User: The target is a fibronectin type-III domain of human collagen alpha-1(VII), and the binder is a nanobody.

Target: PVRTVHVTQASSSSVTITWTRVPGATGYRVSWHSAHGPEKSQLVSGEATVAELDGLEPDTEYTVHVRAHVAGVDGPPASVVVRTAPEP

Starting nanobody: QVQLQESGGGLVQAGGSLRLSCVASGRSISDDNMVWFRQAPGKERKFVAAIHDEYTSYAESVKGRFTISRDNAKNTVHLQMNSLKPEDTAVYYCHSFDEYTGDQYWGKGTQVTVSS

This is the structural model for those sequences.
């Protein structure tokens, strides 16, 4: 499973995260949500350890989950909480 | 103390090439997730390319034009930028992530300017 997820940058509309690579992963599911918004997700290749989440609301707290996909199964998530910057 | 230092930026005409380097000191980066970011004037910092071990990933806007690589013997990460466009103009930053401590390190950036 993914051991750690870290926020590398947060702007007013986007967040960039990195995570520890899982050997043998064929992909990762990155999902995120705020307290009042719908959960969104994207799939990235098993070669990726970075994702950029766009279209976020400013000054808003998001919870981000990363799950490794190994042998047809999503593993448990690693998570981080981040607040986007206020609108400039 | 850990330091990252970028070099290789400059002024180049559209269609040209540049090779950026990021040299780390104070720790080995061979196990790190190394990332290049860029920040265009008046814009927010954006992901460009990443390398961890032998695995690489790229922002869609640079795929096929940019190549990230690592020379562990010199504790250095490179970004080869080909077919440069004016929209590639930005300060390019090197970033290191230590997966065991969670520590993150940033370089001070190197300016790339692509003229039309």
């Amino acid at each position: 499973p993914v051991r750690t997820v870290h926020v590398t940058q947060a702007s007013s509309s986007s967040v960039t995260i990195t995570w520890t690579r899982v050997p043998g992963a064929t992909g990762y599911r990155v999902s995120w949500h705020s307290a009042h918004g719908p959960e969104k997700s994207q799939l990235v290749s098993g070669e990726a350890t970075v994702a950029e989440l766009d279209g976020l609301e400013p000054d808003t707290e998001y919870t981000v989950h990363v799950r490794a996909h190994v042998a047809g199964v999503d593993g448990p998530p690693a998570s981080v909480v981040v607040r986007t910057a206020p609108e400039p | 103390q850990v330091q990252l230092q970028e070099s290789g930026g400059g002024l180049v005409q559209a269609g040209g090439s540049l090779r950026l380097s990021c040299v780390a000191s104070g720790r080995s980066i061979s196990d790190d997730n190394m990332v290049w970011f860029r920040q265009a004037p008046g814009k927010e910092r954006k992901f460009v390319a990443a390398i961890h071990d032998e695995y690489t990933s790229y922002a869609e806007s640079v795929k096929g034009r940019f190549t990230i690589s690592r020379d562990n013997a010199k504790n250095t990460v490179h970004l080869q930028m080909n077919s440069l466009k004016p929209e590639d103009t930005a300060v390019y930053y090197c970033h290191s992530f230590d997966e065991y401590t969670g520590d993150q390190y940033w370089g001070k950036g190197t300016q790339v300017t692509v003229s039309s």

What is the site like?

Advisor: It spans several beta strands and adjoining loops, rich in threonine and serine, with scattered charges. All structures here are predicted, and every shift in binding is computed from them, not measured. Numbering runs sequentially along each chain, without an antibody scheme.

User: Claim: p.Ser57Gln makes a better binder than the start. Agree or disagree?

Advisor: Agree, it is predicted to bind better. The starting nanobody cannot be placed reliably, whereas Gln57 in CDR2 rests against target Ala48 and Val50 and hydrogen-bonds to the backbone of Thr49 and Val50. The longer side chain probably provides an anchor. This becomes the working design.

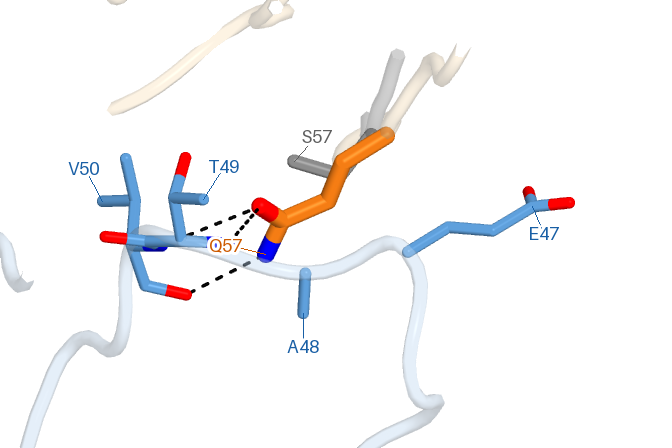
The change p.Ser57Gln, old side chain gray and new orange, with target Glu47, Ala48, Thr49 and Val50 in blue. Here and below, any dashes link polar atoms that lie close in one sampled model; the description keeps to bonds found in a majority of the models.

User: If p.Asn33His/p.Phe97Leu were made, would binding suffer?

Advisor: No, predicted binding improves. In CDR1, His33 keeps asparagine's hydrogen bond to target Thr49 and adds packing against Thr18 and Thr49. In CDR3, Leu97 covers target His6 and Thr18 as phenylalanine does, but gives up Thr20. Neither change can be credited separately, and both carry forward.

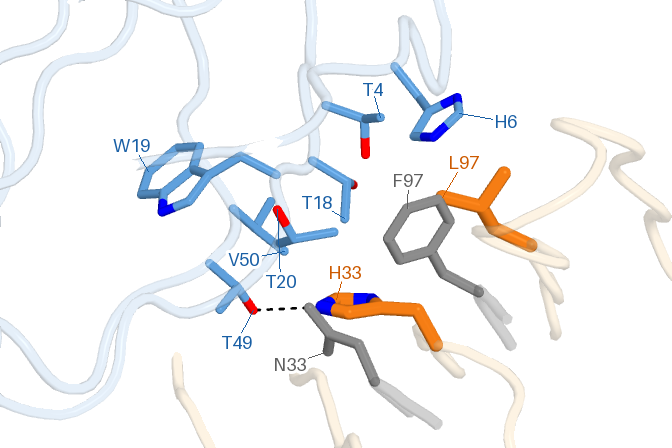
The changes p.Asn33His/p.Phe97Leu, with target His6, Thr18, Thr20 and Thr49.

User: Does p.Asp53Glu leave binding intact?

Advisor: Yes, and the model has it improving. Asp53 in CDR2 has no stable partner, and Glu53 only grazes target Arg21. The benefit may be indirect: binder Glu44 trades target Ser14 for Ser12, and binder Tyr55 meets target Glu47. The working design takes this change too.

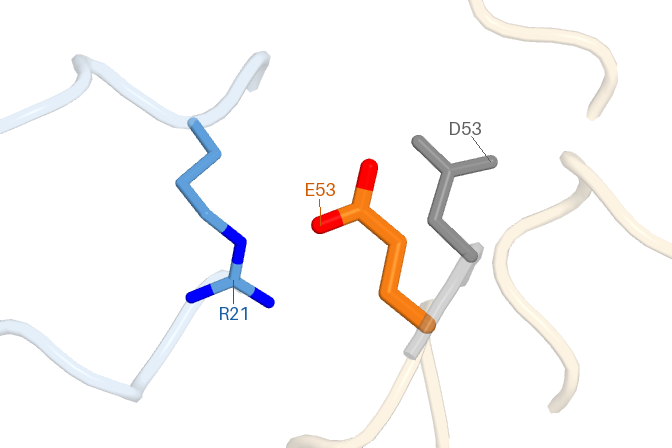
The change p.Asp53Glu, with target Arg21.

User: Claim: p.Leu97Asn beats the working design. Agree or disagree?

Advisor: Disagree; it is predicted to bind far worse. Leucine sits against target His6 and Thr18, which asparagine hardly reaches. That ring and threonine methyl group seem to prefer a nonpolar partner, so Leu97 stays.

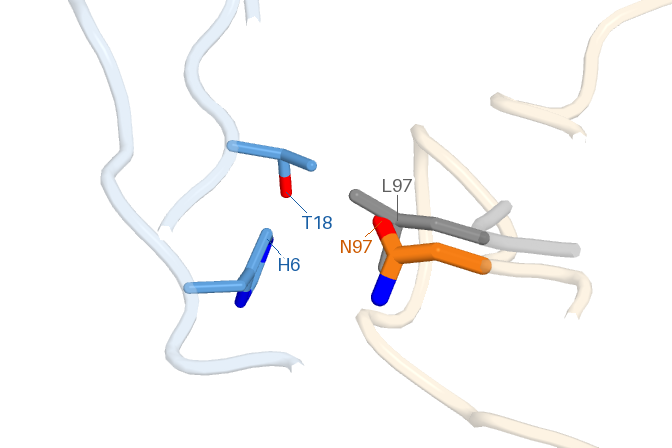
The change p.Leu97Asn, with target His6 and Thr18.

User: Would binding suffer with p.Gln57Ser/p.Leu97His?

Advisor: Yes, severely, in the prediction. Ser57 retains target Ala48 but loses Val50 and the backbone hydrogen bonds. His97 still meets target His6 but replaces packing on Thr18 with a hydrogen bond. Either change could contribute, and neither is kept.

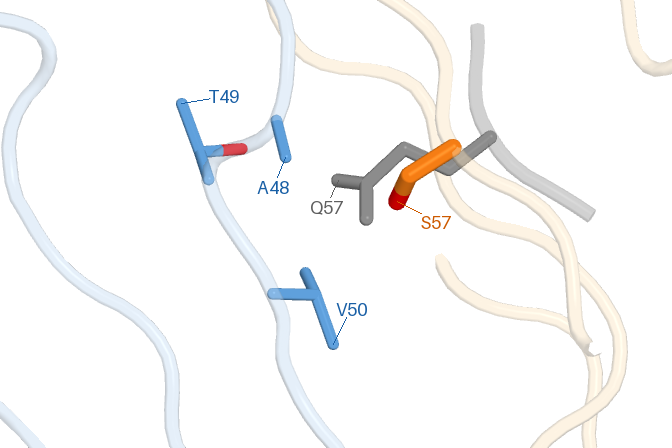
The change p.Gln57Ser, with target Ala48, Thr49 and Val50.

User: Does p.His52Tyr leave binding intact?

Advisor: No, it greatly impairs modelled binding. His52 in CDR2 hydrogen-bonds to target Arg21, while tyrosine finds no lasting contact. Its larger ring probably cannot put an acceptor in the same place. His52 stays.

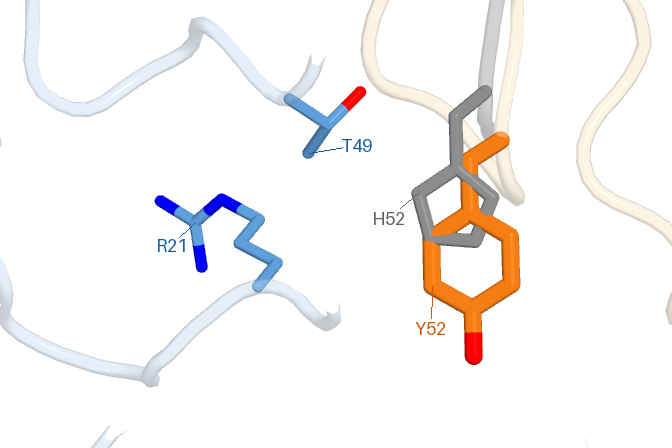
The change p.His52Tyr, with target Arg21 and Thr49.

User: Claim: p.Glu54Gly improves binding. Agree or disagree?

Advisor: Disagree; computed binding is worse, so Glu54 remains. Neither residue at this CDR2 position steadily touches the target, so direct contacts do not explain it. Glycine may make the loop too flexible.

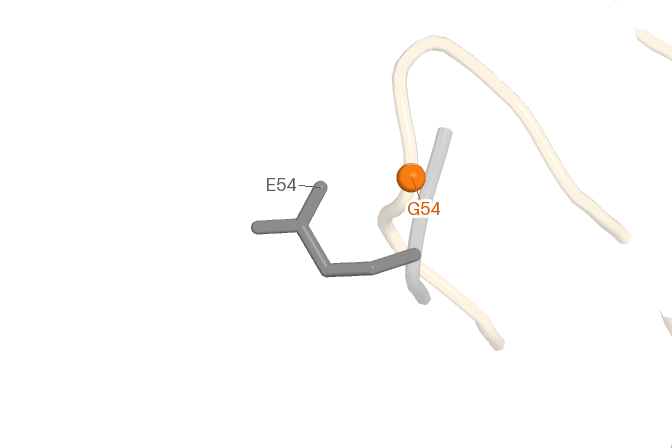
The change p.Glu54Gly, with no target residue near enough to draw.

User: If p.Gly102Thr were made, would binding suffer?

Advisor: Yes, it is expected to suffer badly. Gly102 in CDR3 only brushes target His6, and threonine packs against it, but binder Glu44 and Tyr55 lose target Ser12 and Glu47, respectively. The added bulk may nudge the nanobody out of position. Glycine stays.

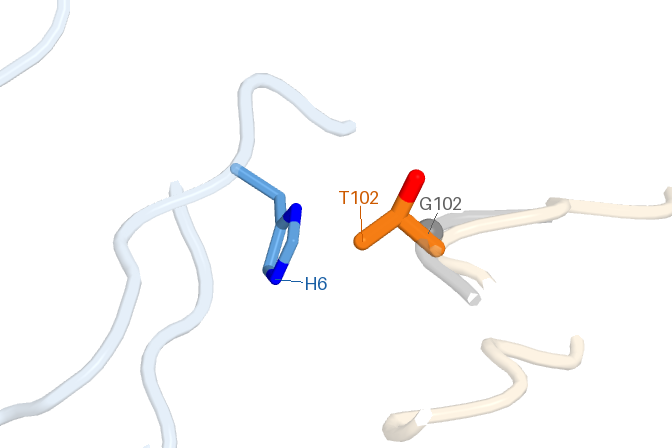
The change p.Gly102Thr, with target His6.

User: Does p.Tyr55Thr leave binding intact?

Advisor: No, predicted binding weakens. Tyr55 in CDR2 lies against target Arg21 and Glu47, whereas threonine keeps only Glu47, probably being too short to span both. The change is dropped.

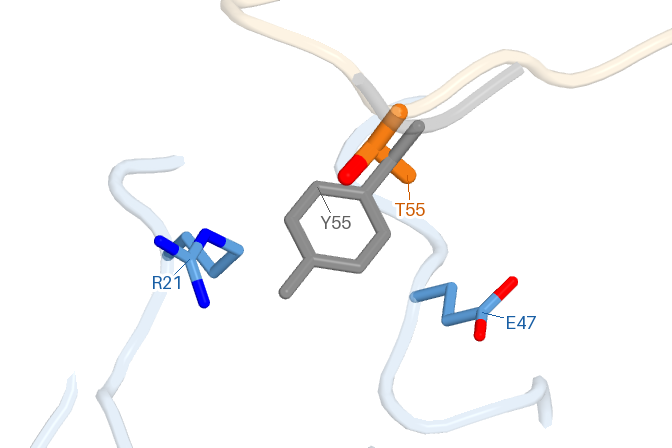
The change p.Tyr55Thr, with target Arg21 and Glu47.

User: Claim: p.Gln57Ile gives a better binder. Agree or disagree?

Advisor: Disagree; modelled binding is far worse. Isoleucine touches target Ala48 but loses Val50, and its hydrocarbon side chain cannot hydrogen-bond to the backbone. A new salt bridge between binder Glu53 and target Arg21 does not compensate. Gln57 stays.

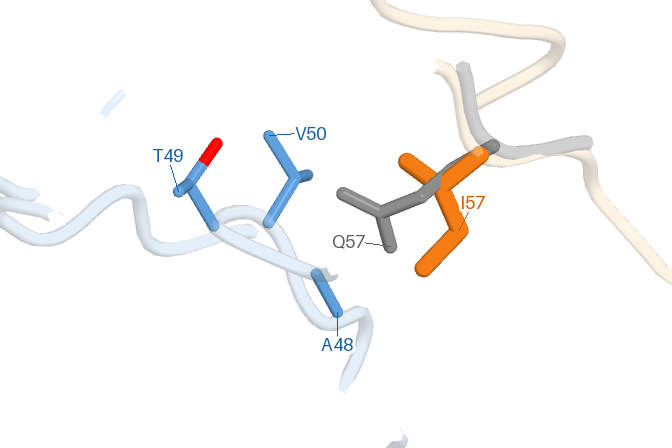
The change p.Gln57Ile, with target Ala48, Thr49 and Val50.

User: Would binding suffer with p.Tyr55Phe?

Advisor: Yes, the prediction is worse. Phenylalanine preserves the packing against target Arg21 and Glu47, so those contacts alone do not explain tyrosine's advantage. Its hydroxyl may matter indirectly, since binder Glu44 and Phe47 lose packing against target Ser12 and Glu52, respectively. Tyr55 stays.

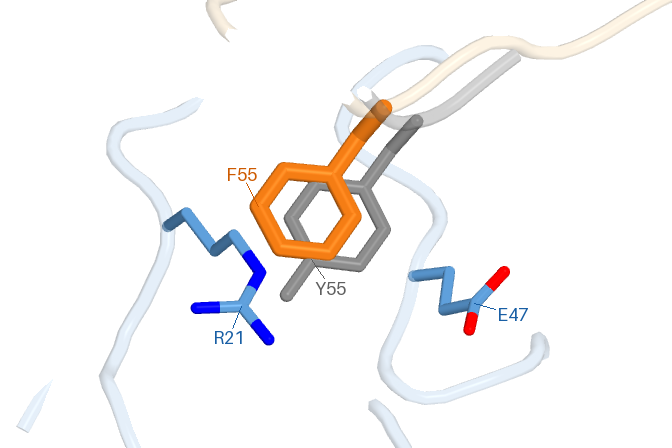
The change p.Tyr55Phe, with target Arg21 and Glu47.

User: Does p.Gln57Glu/p.Glu99Val leave binding intact?

Advisor: No, computed binding falls sharply. In the working design, Gln57 holds the target backbone and Glu99 in CDR3 rests on target Thr20. With both replaced, the nanobody has no reliable placement, leaving no new contacts to interpret. Both changes are dropped.

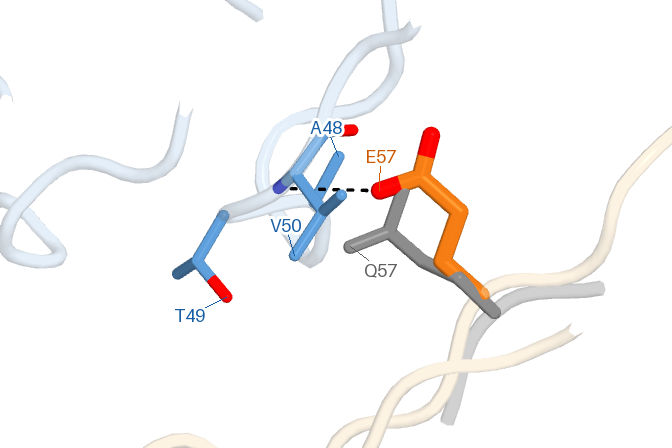
The change p.Gln57Glu, with target Ala48, Thr49 and Val50.

User: Claim: p.Gln57Thr improves on the working design. Agree or disagree?

Advisor: Disagree; it is predicted to bind worse. Threonine only skims target Glu47 through Val50, without glutamine's backbone bonds, and binder His33 loses its hydrogen bond to target Thr49. Polarity without reach seems insufficient, so glutamine remains.

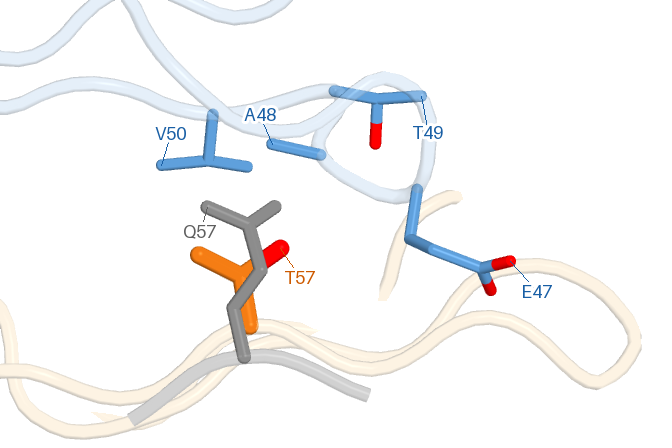
The change p.Gln57Thr, with target Glu47, Ala48, Thr49 and Val50.

User: If p.Tyr55Ile/p.Asp98Ser were made, would binding suffer?

Advisor: Yes, modelled binding declines. Ile55 keeps target Glu47 but loses Arg21, while neither aspartate nor serine at CDR3 position 98 has a stable target partner. This resembles the other tyrosine replacements, though Ser98 may contribute. Neither is kept.

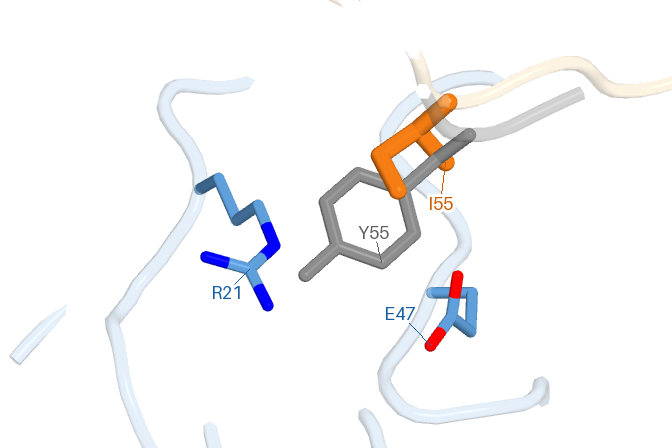
The change p.Tyr55Ile, with target Arg21 and Glu47.

User: Does p.His33Ala leave binding intact?

Advisor: No, predicted binding is much weaker. Alanine loses the packing against target Thr18 and Thr49 and the hydrogen bond to Thr49. Histidine apparently supplies both the bulk and the polar group this spot needs, and it stays.

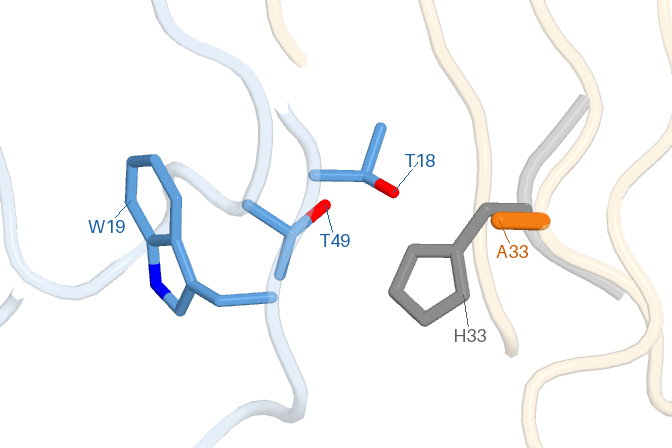
The change p.His33Ala, with target Thr18, Trp19 and Thr49.

User: Claim: p.Gln57Ser alone makes a better binder. Agree or disagree?

Advisor: Disagree; computed binding is worse, and Gln57 remains. Serine again keeps only target Ala48, without the backbone bonds. The decline is smaller than with p.Gln57Ser/p.Leu97His, suggesting that His97 adds harm in that pair.

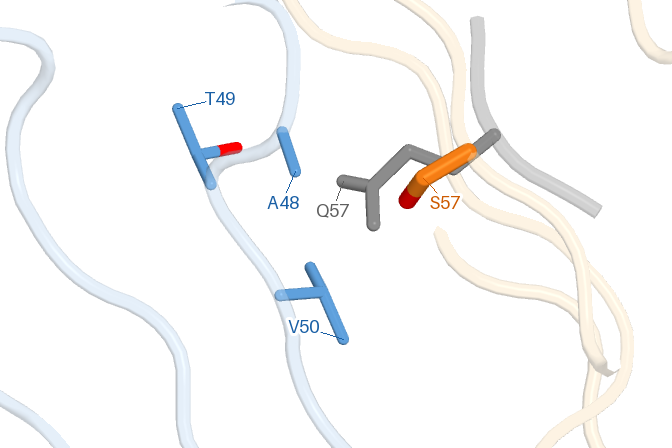
The change p.Gln57Ser, with target Ala48, Thr49 and Val50.

User: Would binding suffer with p.Gln57Glu alone?

Advisor: Yes, it is expected to weaken. Glutamate still meets target Val50 but loses Ala48 and the backbone bonds, probably because it has glutamine's length without its hydrogen-bond donor. The steeper fall with p.Gln57Glu/p.Glu99Val suggests Val99 also costs something there. Gln57 stays.

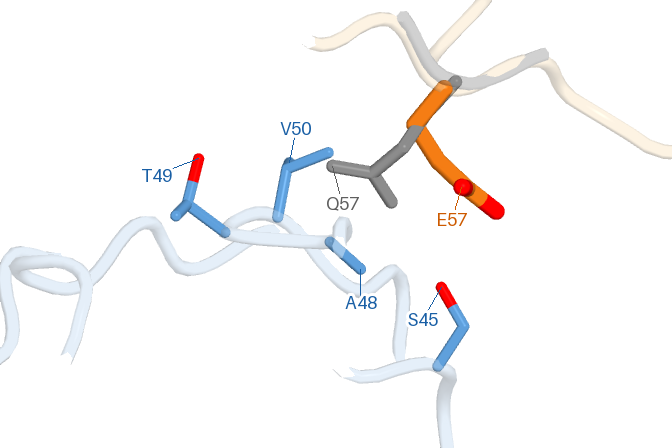
The change p.Gln57Glu, with target Ser45, Ala48, Thr49 and Val50.

User: Does p.Ala50Ile leave binding intact?

Advisor: No, it strongly impairs predicted binding. Ala50 in CDR2 scarcely reaches target Val50. Isoleucine packs against it, but binder His33 and Arg45 lose hydrogen bonds to target Thr49 and Gln9, respectively. The larger side chain may wedge the surfaces apart, so alanine stays.

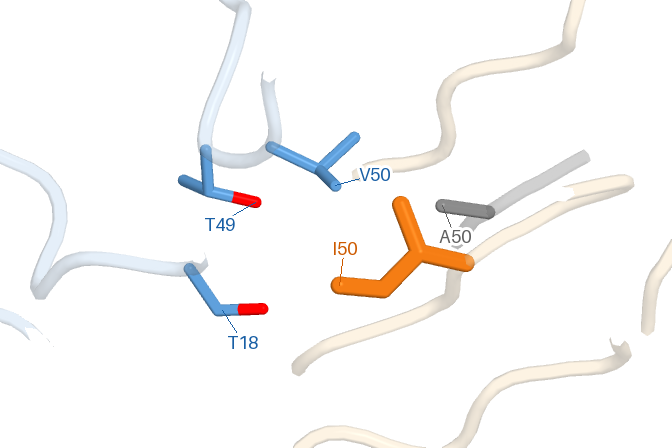
The change p.Ala50Ile, with target Thr18, Thr49 and Val50.

User: Which design is best overall?

Advisor: The one carrying p.Asn33His/p.Asp53Glu/p.Ser57Gln/p.Phe97Leu. It is predicted to bind far better than the start, with a confidently modelled interface.

Final nanobody: QVQLQESGGGLVQAGGSLRLSCVASGRSISDDHMVWFRQAPGKERKFVAAIHEEYTQYAESVKGRFTISRDNAKNTVHLQMNSLKPEDTAVYYCHSLDEYTGDQYWGKGTQVTVSS

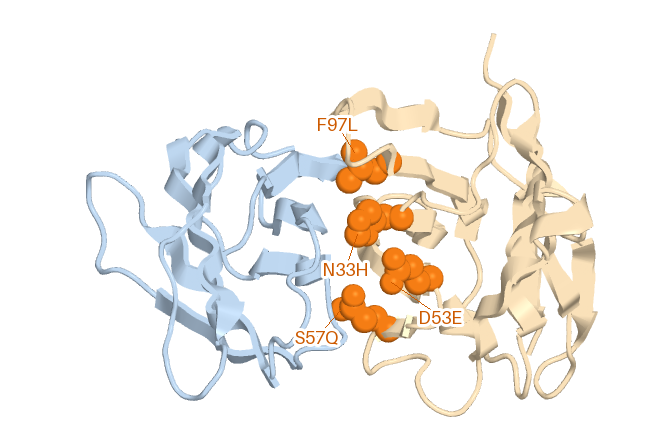
The whole final complex, target pale blue and binder pale orange, with side chains that differ from the start as orange spheres.

User: What does this target want from a binder?

Advisor: The predictions favor a long, neutral amide at binder position 57, where glutamine bonds to the backbone of target Thr49 and Val50. They also favor histidine at 33 against target Thr18 and Thr49, nonpolar leucine at 97 over target His6 and Thr18, histidine at 52 bonding to target Arg21, and tyrosine at 55 across target Arg21 and Glu47. Glutamate is preferred at 53 and 54 despite little direct contact.

The framework also carries the modelled interface, though no change tests it. Binder Glu44 bonds to target Ser11 through Ser13, binder Lys46 forms salt bridges with target Glu52 and Asp54, and the binder's Phe37, Phe47 and Trp106 supply aromatic packing.

The predictions disfavor removing the amide at 57, shrinking His33, making 97 polar, replacing His52 or Tyr55, and adding branched bulk at Ala50 or Gly102, where a gained contact comes with losses elsewhere.